Scientist: The site poses a mixed problem. Part of the target surface is a loop rich in prolines and aromatics, Y134 to W139, which offers flat, greasy contacts. Nearby sit charged residues, such as R73, K132 and E159, and exposed loop backbone that wants hydrogen-bonding partners. How does one small protein satisfy all of that? The target is the small ribosomal subunit protein uS4 from the Parcubacteria group, and the binder is an 80-residue minibinder.

Target sequence: MQKAVVRKRPPSQPSEYGRQLQTKQELRNEYLLRERKFKRYVQEILKAKSKEGDKAELLLRKLEMRLDNVVFRMGFSPTRAGSRQLVSHGHIFVNGKLVNVPSMEVKKGDAVSIKPTSLKNTFFKNLPTNIKSYVPPSWISLDKEALSGSITNVPSPGEVTLTVDLPLVFEFYSR

Starting binder sequence: GGPSFKITIDVMKDEDGKYDVSIMLIGVEEYQEEIAAILQEEKKDALKKMNKAKSKEEVREIARELKERIKEKVEEVLSQ

Modelled complex:
Amino acid sequence: MQKAVVRKRPPSQPSEYGRQLQTKQELRNEYLLRERKFKRYVQEILKAKSKEGDKAELLLRKLEMRLDNVVFRMGFSPTRAGSRQLVSHGHIFVNGKLVNVPSMEVKKGDAVSIKPTSLKNTFFKNLPTNIKSYVPPSWISLDKEALSGSITNVPSPGEVTLTVDLPLVFEFYSR
Amino acid sequence: GGPSFKITIDVMKDEDGKYDVSIMLIGVEEYQEEIAAILQEEKKDALKKMNKAKSKEEVREIARELKERIKEKVEEVLSQ
């Protein structure tokens, strides 16, 4: 047990810090980001001289428009981890060109598809069938036969997860 | 034992700030047309409720109910 560890302050606010930390960890883990990358996104937004901002909206947009996340939202893999792997291993085209950078920012109008020669890989054995029942977000136009999707709108502000209180993320990093 | 399929529901907001969902069903190779119709109808109903909800907790409960209703209906389809 803790030898002679003495609290230097009353624990009057351990729940506040604890909630901020937990919330930050939940959001970071949702997108499978390492602390350095996630902190960079948040700090860029905190330091921005944007006219005004719903900082939560800006953060969610940065996270949602990552290529690995877009591949996930198009239904090409059932998990963000799988989607990142598809990108890093060279199975994803953006506008007809191979892109293997999971953090690439996808823009409105970009087309994201599976490299045709990759479709013979066992990774995709069940995708043509499973994607037929997939119901994507409204901001994605998905061609299920071609296994290709396009971004029709920028995701609007909202909850990335139902359990995350985004202001607490910014509070955690504002110290 | 247990079900041979998995349901994933993600809740987000669209460009107008209205709730939206995506629904993924994995592990079912039959009845795709019937299942797709079920998922679209359940999504439609759930979104009506979510966009009238007064709190994030209500939205979470609606999402849990949506998942359970889809599970039940897909299990019915698979047992026919």

Colleague: The starting binder lays two strands and two helices against this surface. Keep in mind that the structures and the outcomes here are all computed; no experiment has tested any of these effects.

Scientist: Start on strand 2, where binder I26 packs against target P78. What does I26→F do?

Colleague: It is predicted to be strongly deleterious. The model no longer places residue 26 reliably, so the old contact with P78 can't be counted on. A likely reason is size: the aromatic ring is bulkier than isoleucine and may not fit there.

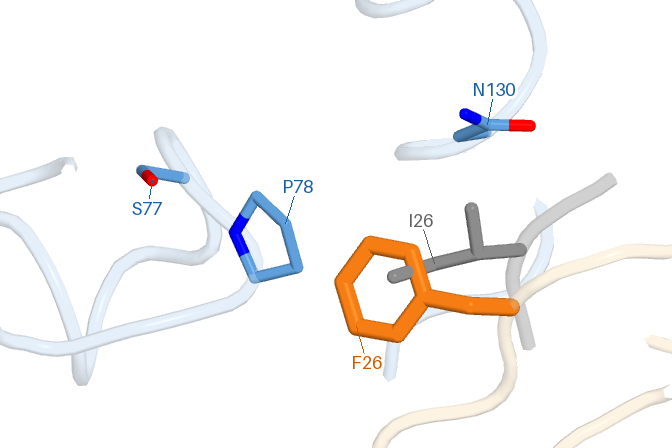
Close-up of I26→F, with the old side chain in gray, the new one in orange and target residues S77, P78 and N130 in blue. Dashes in these pictures mark polar contacts in a single prediction; a bond that most other predictions lack is treated as absent in the text.

Scientist: The next mutant goes back to I26 and combines three swaps: M12→Y and K13→F on strand 1, and D16→S in the loop after it.

Colleague: Predicted binding is far weaker than for the best design so far, which is still the start. There, M12 packs on target P137, K13 lies against G158, and D16 only grazes S156. None of the three replacements has a dependable position in the model. Two large aromatics arrive at once, which may crowd the strand, but the swaps can't be separated.

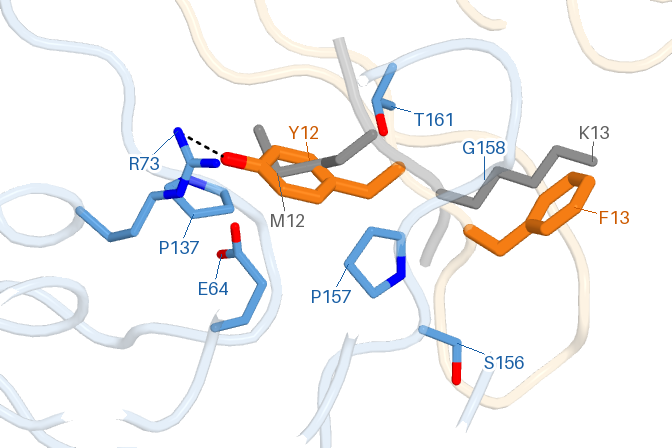
Close-up of M12→Y and K13→F, with target residues E64, R73, P137, S156, P157, G158 and T161.

Scientist: On helix 1, binder L39 rests on target S133 and V135. What about L39→I, a swap between two greasy residues of equal size?

Colleague: Even that is predicted to be very harmful. The isoleucine has no reliable placement against S133 and V135. Since size and polarity hardly change, the side chain's shape probably matters here.

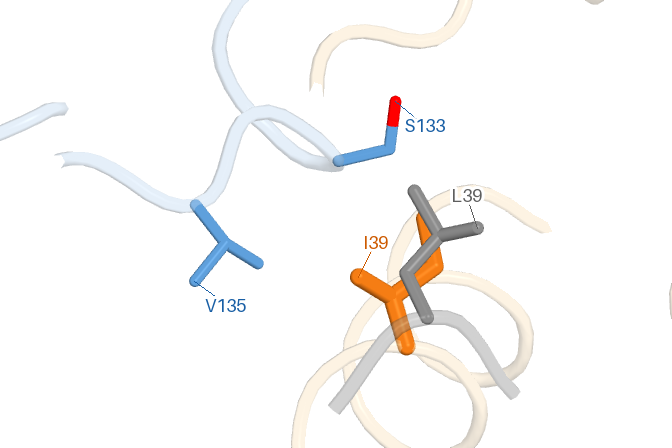
Close-up of L39→I, with target residues S133 and V135.

Scientist: Now three helix swaps together on the starting design: Q32→M, A36→P and K56→R.

Colleague: The combination is predicted to destabilize the complex badly. Before the change, Q32 packs on target T129 and K132 and hydrogen-bonds to S133, A36 lightly touches K132 and S133, and K56 packs on E159. Afterwards, none of these positions is modelled with confidence. Proline is generally a poor fit inside a helix, so A36→P is a suspect, though this mutant can't prove it.

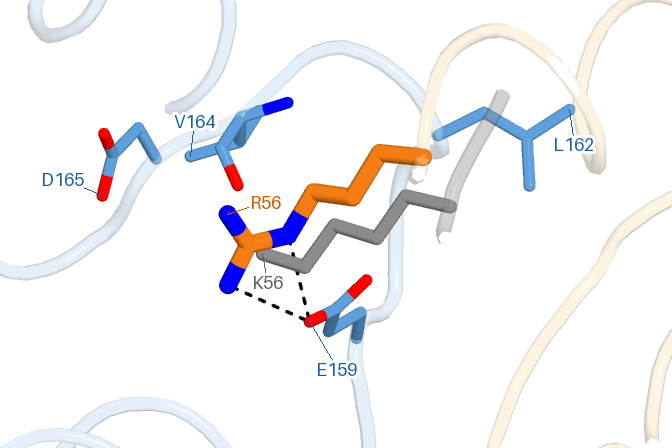
Close-up of K56→R, with target residues E159, L162, V164 and D165.

Scientist: Then take position 32 alone: Q32→R.

Colleague: Much worse binding is predicted for this one too. Glutamine's contacts with target T129, K132 and S133 give way to an arginine that the model can't settle. Arginine brings a positive charge close to K132, also positive, so repulsion is a plausible cause.

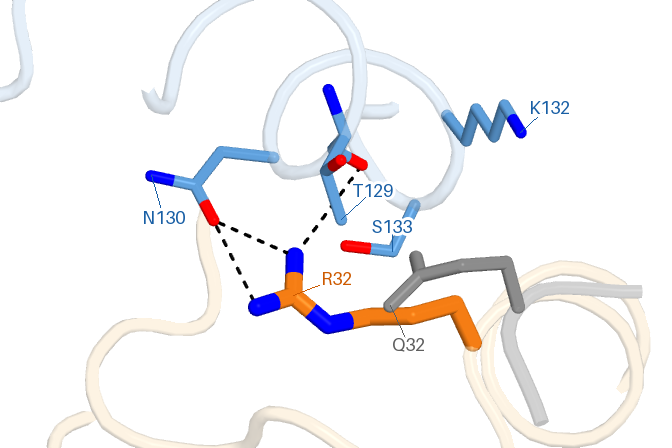
Close-up of Q32→R, with target residues T129, N130, K132 and S133.

Scientist: Binder M24, on strand 2, touches target G75, P78 and Y134. Would a large aromatic, M24→W, do well beside that tyrosine and proline?

Colleague: It is predicted to weaken binding, though less drastically than the swaps so far. The tryptophan has no trustworthy pose, so no stacking can be claimed. Its bulk may simply be too much for a space that methionine fills.

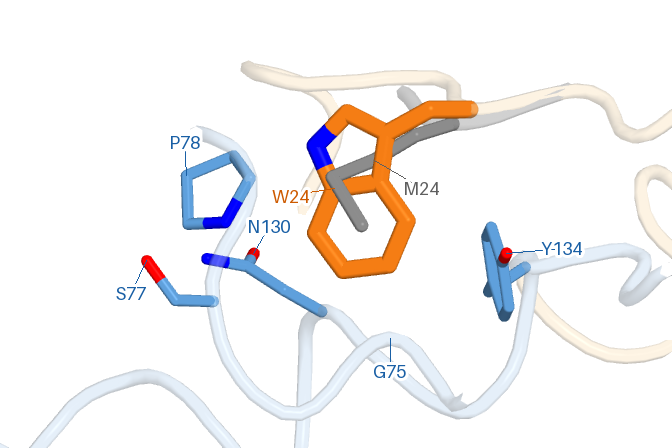
Close-up of M24→W, with target residues G75, S77, P78, N130 and Y134.

Scientist: Another triple on the starting design: E15→R in the loop, S22→N on strand 2 and L39→D on helix 1.

Colleague: A large loss is predicted. In the best design so far, E15 hydrogen-bonds to target N153, S22 packs on Y134, P136 and P137, and L39 covers S133 and V135. All three new side chains are poorly defined. Putting a charge beside V135 probably hurts, but the blame can't be divided.

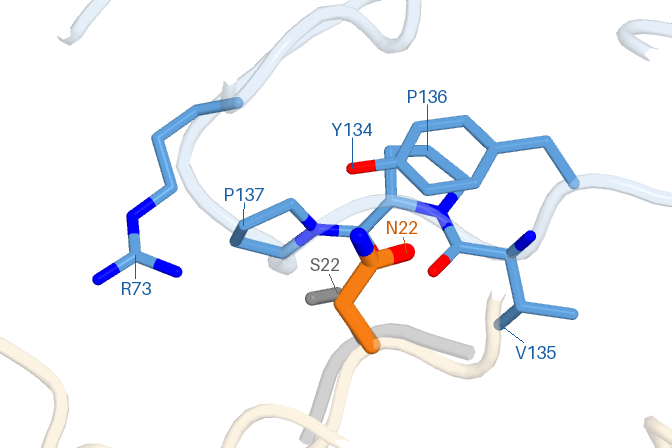
Close-up of S22→N laid onto the earlier design's pose, with target residues R73, Y134, V135, P136 and P137.

Scientist: Binder D20 hydrogen-bonds to target S138, through both its side chain and its backbone. What does D20→Y do?

Colleague: It is predicted to be highly deleterious. The aspartate's hydrogen bonds to S138 are no longer seen with confidence, and the tyrosine finds no clear place. A small, charged group seems to suit this spot better than a large ring.

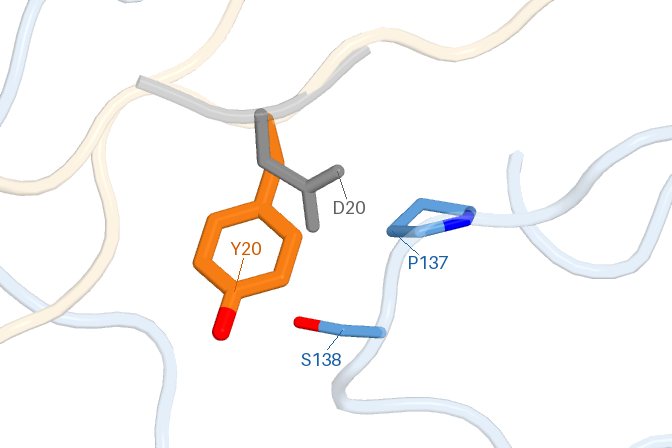
Close-up of D20→Y laid onto the earlier design's pose, with target residues P137 and S138.

Scientist: Next, E15→D, A36→M and L39→Y together, again on the starting design.

Colleague: This mutant is also predicted to bind far worse. The contacts of E15 with target N153, of A36 with K132 and S133, and of L39 with S133 and V135 all become uncertain. Tyrosine is larger and more polar than leucine, which may matter at 39, yet the three effects stay tangled.

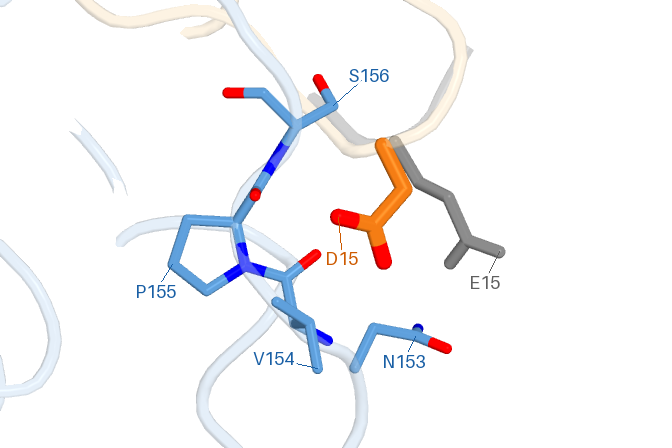
Close-up of E15→D laid onto the earlier design's pose, with target residues N153, V154, P155 and S156.

Scientist: Back to position 22 by itself, with S22→A.

Colleague: This swap is predicted to be beneficial, so A22 is carried forward. The alanine still packs on target P136 and P137, although contact with Y134 drops out and E15 loses its hydrogen bond to N153. The gain probably reflects a small nonpolar side chain suiting the prolines better than a polar one.

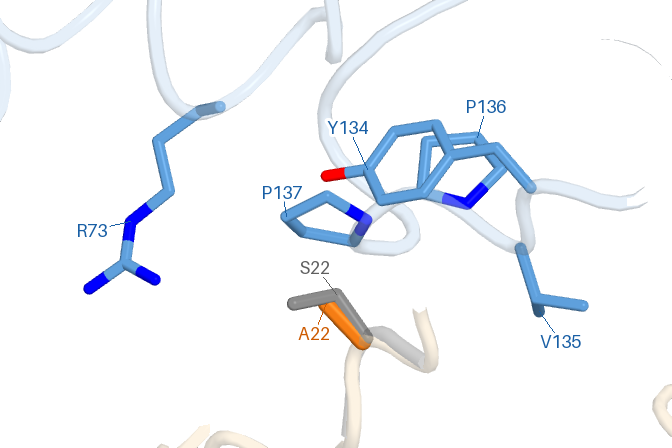
Close-up of S22→A, with target residues R73, Y134, V135, P136 and P137.

Scientist: With A22 in place, binder D10 still forms a salt bridge with target R73. What if D10→N removes the charge?

Colleague: It is predicted to be harmful. The salt bridge goes, N10 packs on target E159 instead, and binder I23 loses its packing on V135. Losing the negative charge opposite R73 is the likeliest reason.

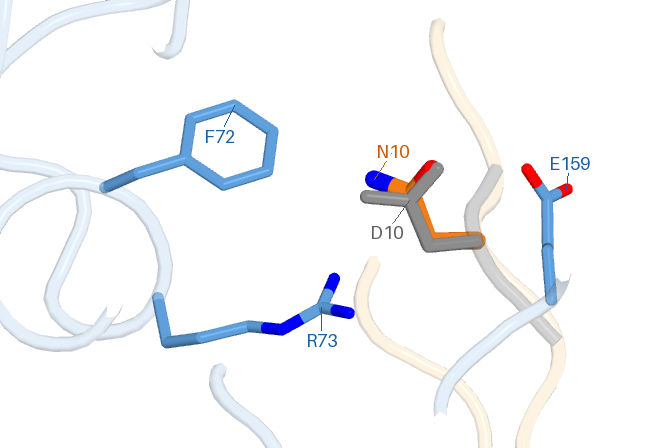
Close-up of D10→N, with target residues F72, R73 and E159.

Scientist: Suppose the charge stays: D10→E, combined with E15→D and I23→M, on the A22 design.

Colleague: The complex is predicted to be severely destabilized. D10's salt bridge with target R73, E15's packing on N153, and I23's packing and backbone pairing with V135 are all replaced by side chains without a firm position. Longer or shorter acids may not reach the same partners, but no single swap can be held responsible.

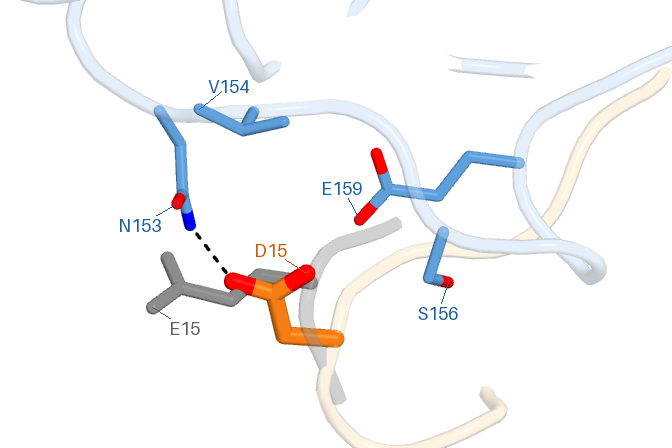
Close-up of E15→D, with target residues N153, V154, S156 and E159.

Scientist: And A22→N, alone on the best design so far?

Colleague: Predicted binding falls sharply. Alanine's packing on target P136 and P137 is replaced by an asparagine with no defined pose. It is both larger and more polar, and either could explain the loss.

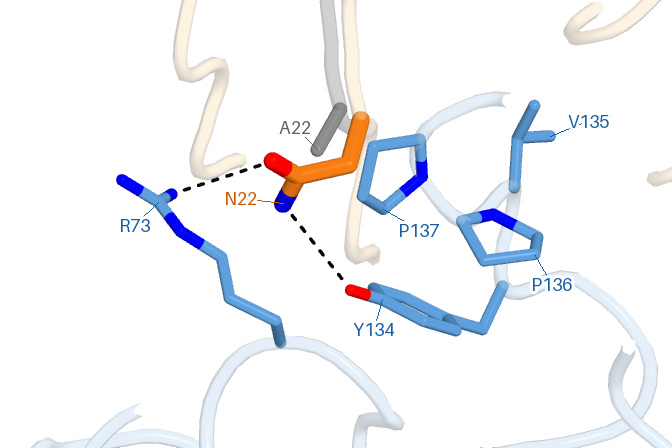
Close-up of A22→N, with target residues R73, Y134, V135, P136 and P137.

Scientist: Binder D16 sits in the loop between the strands and has no steady contact with the target. Does D16→Y matter?

Colleague: It is predicted to be helpful, and Y16 joins A22 in the best design so far. The contacts don't explain why, because the tyrosine has no steady target contact either.

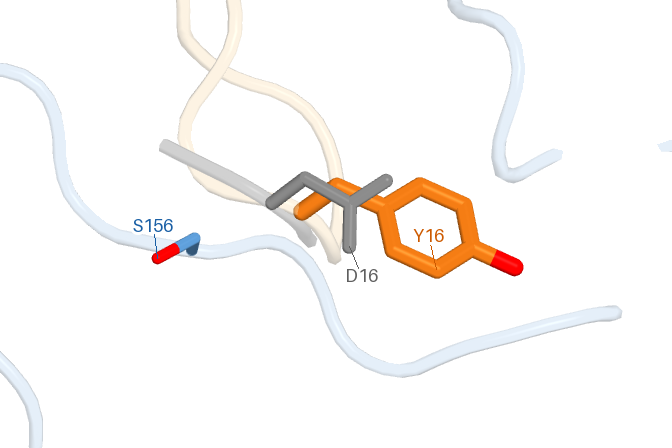
Close-up of D16→Y, with target residue S156.

Scientist: Now three neighbors change on that design: D14→E, E15→H and Y16→D, which restores the original aspartate.

Colleague: Together they are predicted to strengthen binding, so all three are kept. D14 paired with target S156 backbone to backbone; E14 reaches that residue's backbone with its side chain. H15 gives up N153, hydrogen-bonds to E57 and pairs with S156 through its backbone. K13 also gains backbone pairing with G158 and E159. Histidine probably suits acidic E57 better than glutamate would, but the credit belongs to the set.

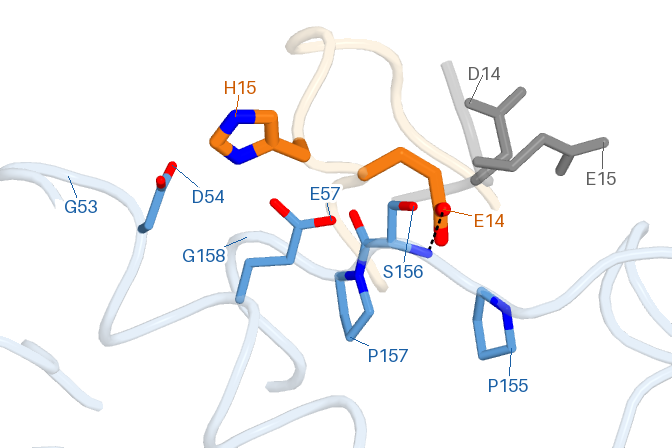
Close-up of E15→H and D14→E, with the old binder laid onto the new pose and target residues G53, D54, E57, P155, S156, P157 and G158.

Scientist: On helix 2, binder R60 packs on target L162 and hydrogen-bonds to its backbone. What does R60→V do?

Colleague: It is predicted to be very damaging. V60 still packs on L162, but the side-chain hydrogen bond is gone. Greasy contact alone seems not to be enough here.

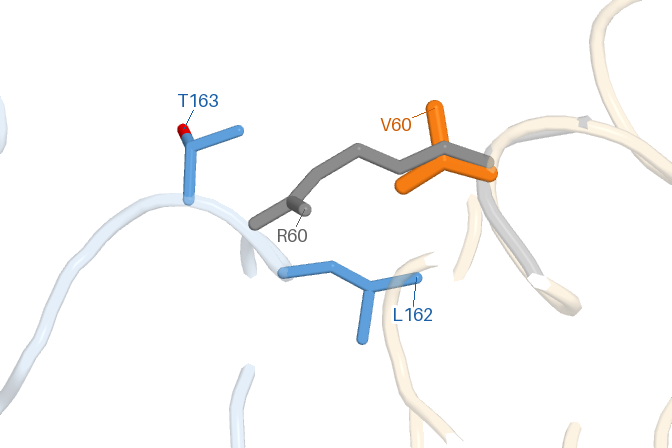
Close-up of R60→V, with target residues L162 and T163.

Scientist: And K13→S, on the same best design so far?

Colleague: Weaker binding is predicted. K13 packs on target E159 and pairs with G158 and E159 through its backbone; S13 instead reaches their backbone with its side chain. E14's hydrogen bond to S156 and A36's packing on S133 also disappear. Serine lacks lysine's length and positive charge, which probably suit E159.

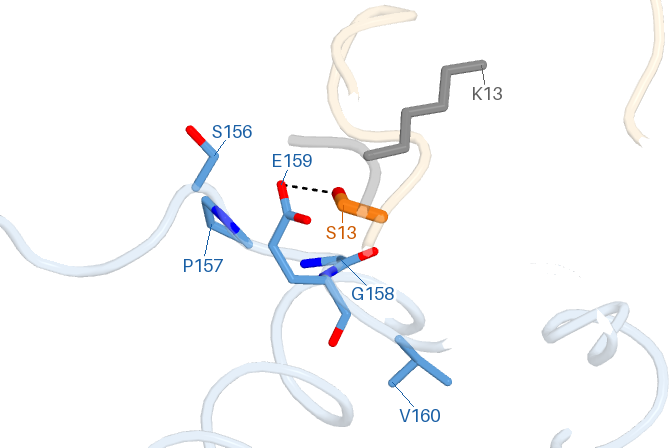
Close-up of K13→S, with target residues S156, P157, G158, E159 and V160.

Scientist: So which design ends up best?

Colleague: The one carrying D14→E, E15→H and S22→A, with D16 back as it began. It is predicted to bind far better than the start, and its modelled interface is confident.

Final binder sequence: GGPSFKITIDVMKEHDGKYDVAIMLIGVEEYQEEIAAILQEEKKDALKKMNKAKSKEEVREIARELKERIKEKVEEVLSQ

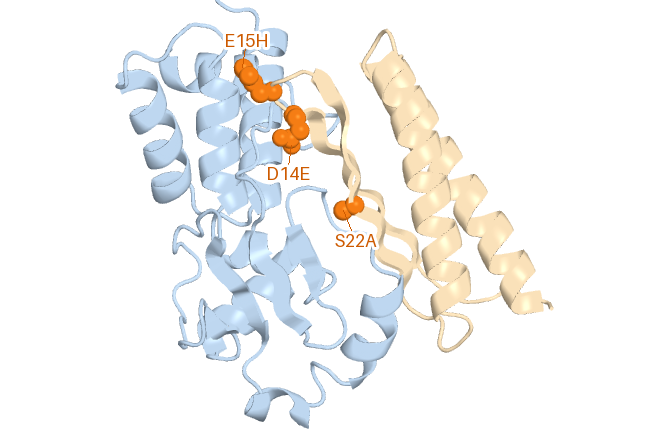
The whole final complex, with the target in pale blue, the binder in pale orange and the side chains that differ from the start as orange spheres.

Scientist: What does this target want from a binder, then?

Colleague: The predictions favor a small, nonpolar residue at 22 against P136 and P137: alanine does better than serine, and asparagine does badly. They favor leucine at 39 by S133 and V135, where even isoleucine alone fails. Isoleucine at 26 and methionine at 24 do better than the bulky aromatics tried near P78.

Scientist: And the polar positions?

Colleague: Aspartate at 10 suits R73, and losing its charge costs predicted binding; glutamate there was tried only in company, so it stays unresolved. Aspartate at 20 serves S138, glutamine at 32 is preferred to arginine beside K132, and arginine at 60 holds the backbone of L162. Lysine at 13 is favored over serine near E159. E14 and H15 look good around S156 and E57, but only as part of a set. Position 16 is a puzzle, since its contacts explain nothing.

Scientist: What should a designer avoid?

Colleague: Going by the predictions, avoid large rings where a compact side chain already fits, extra positive charge near K132, and trading a hydrogen bond to the target's backbone for grease alone.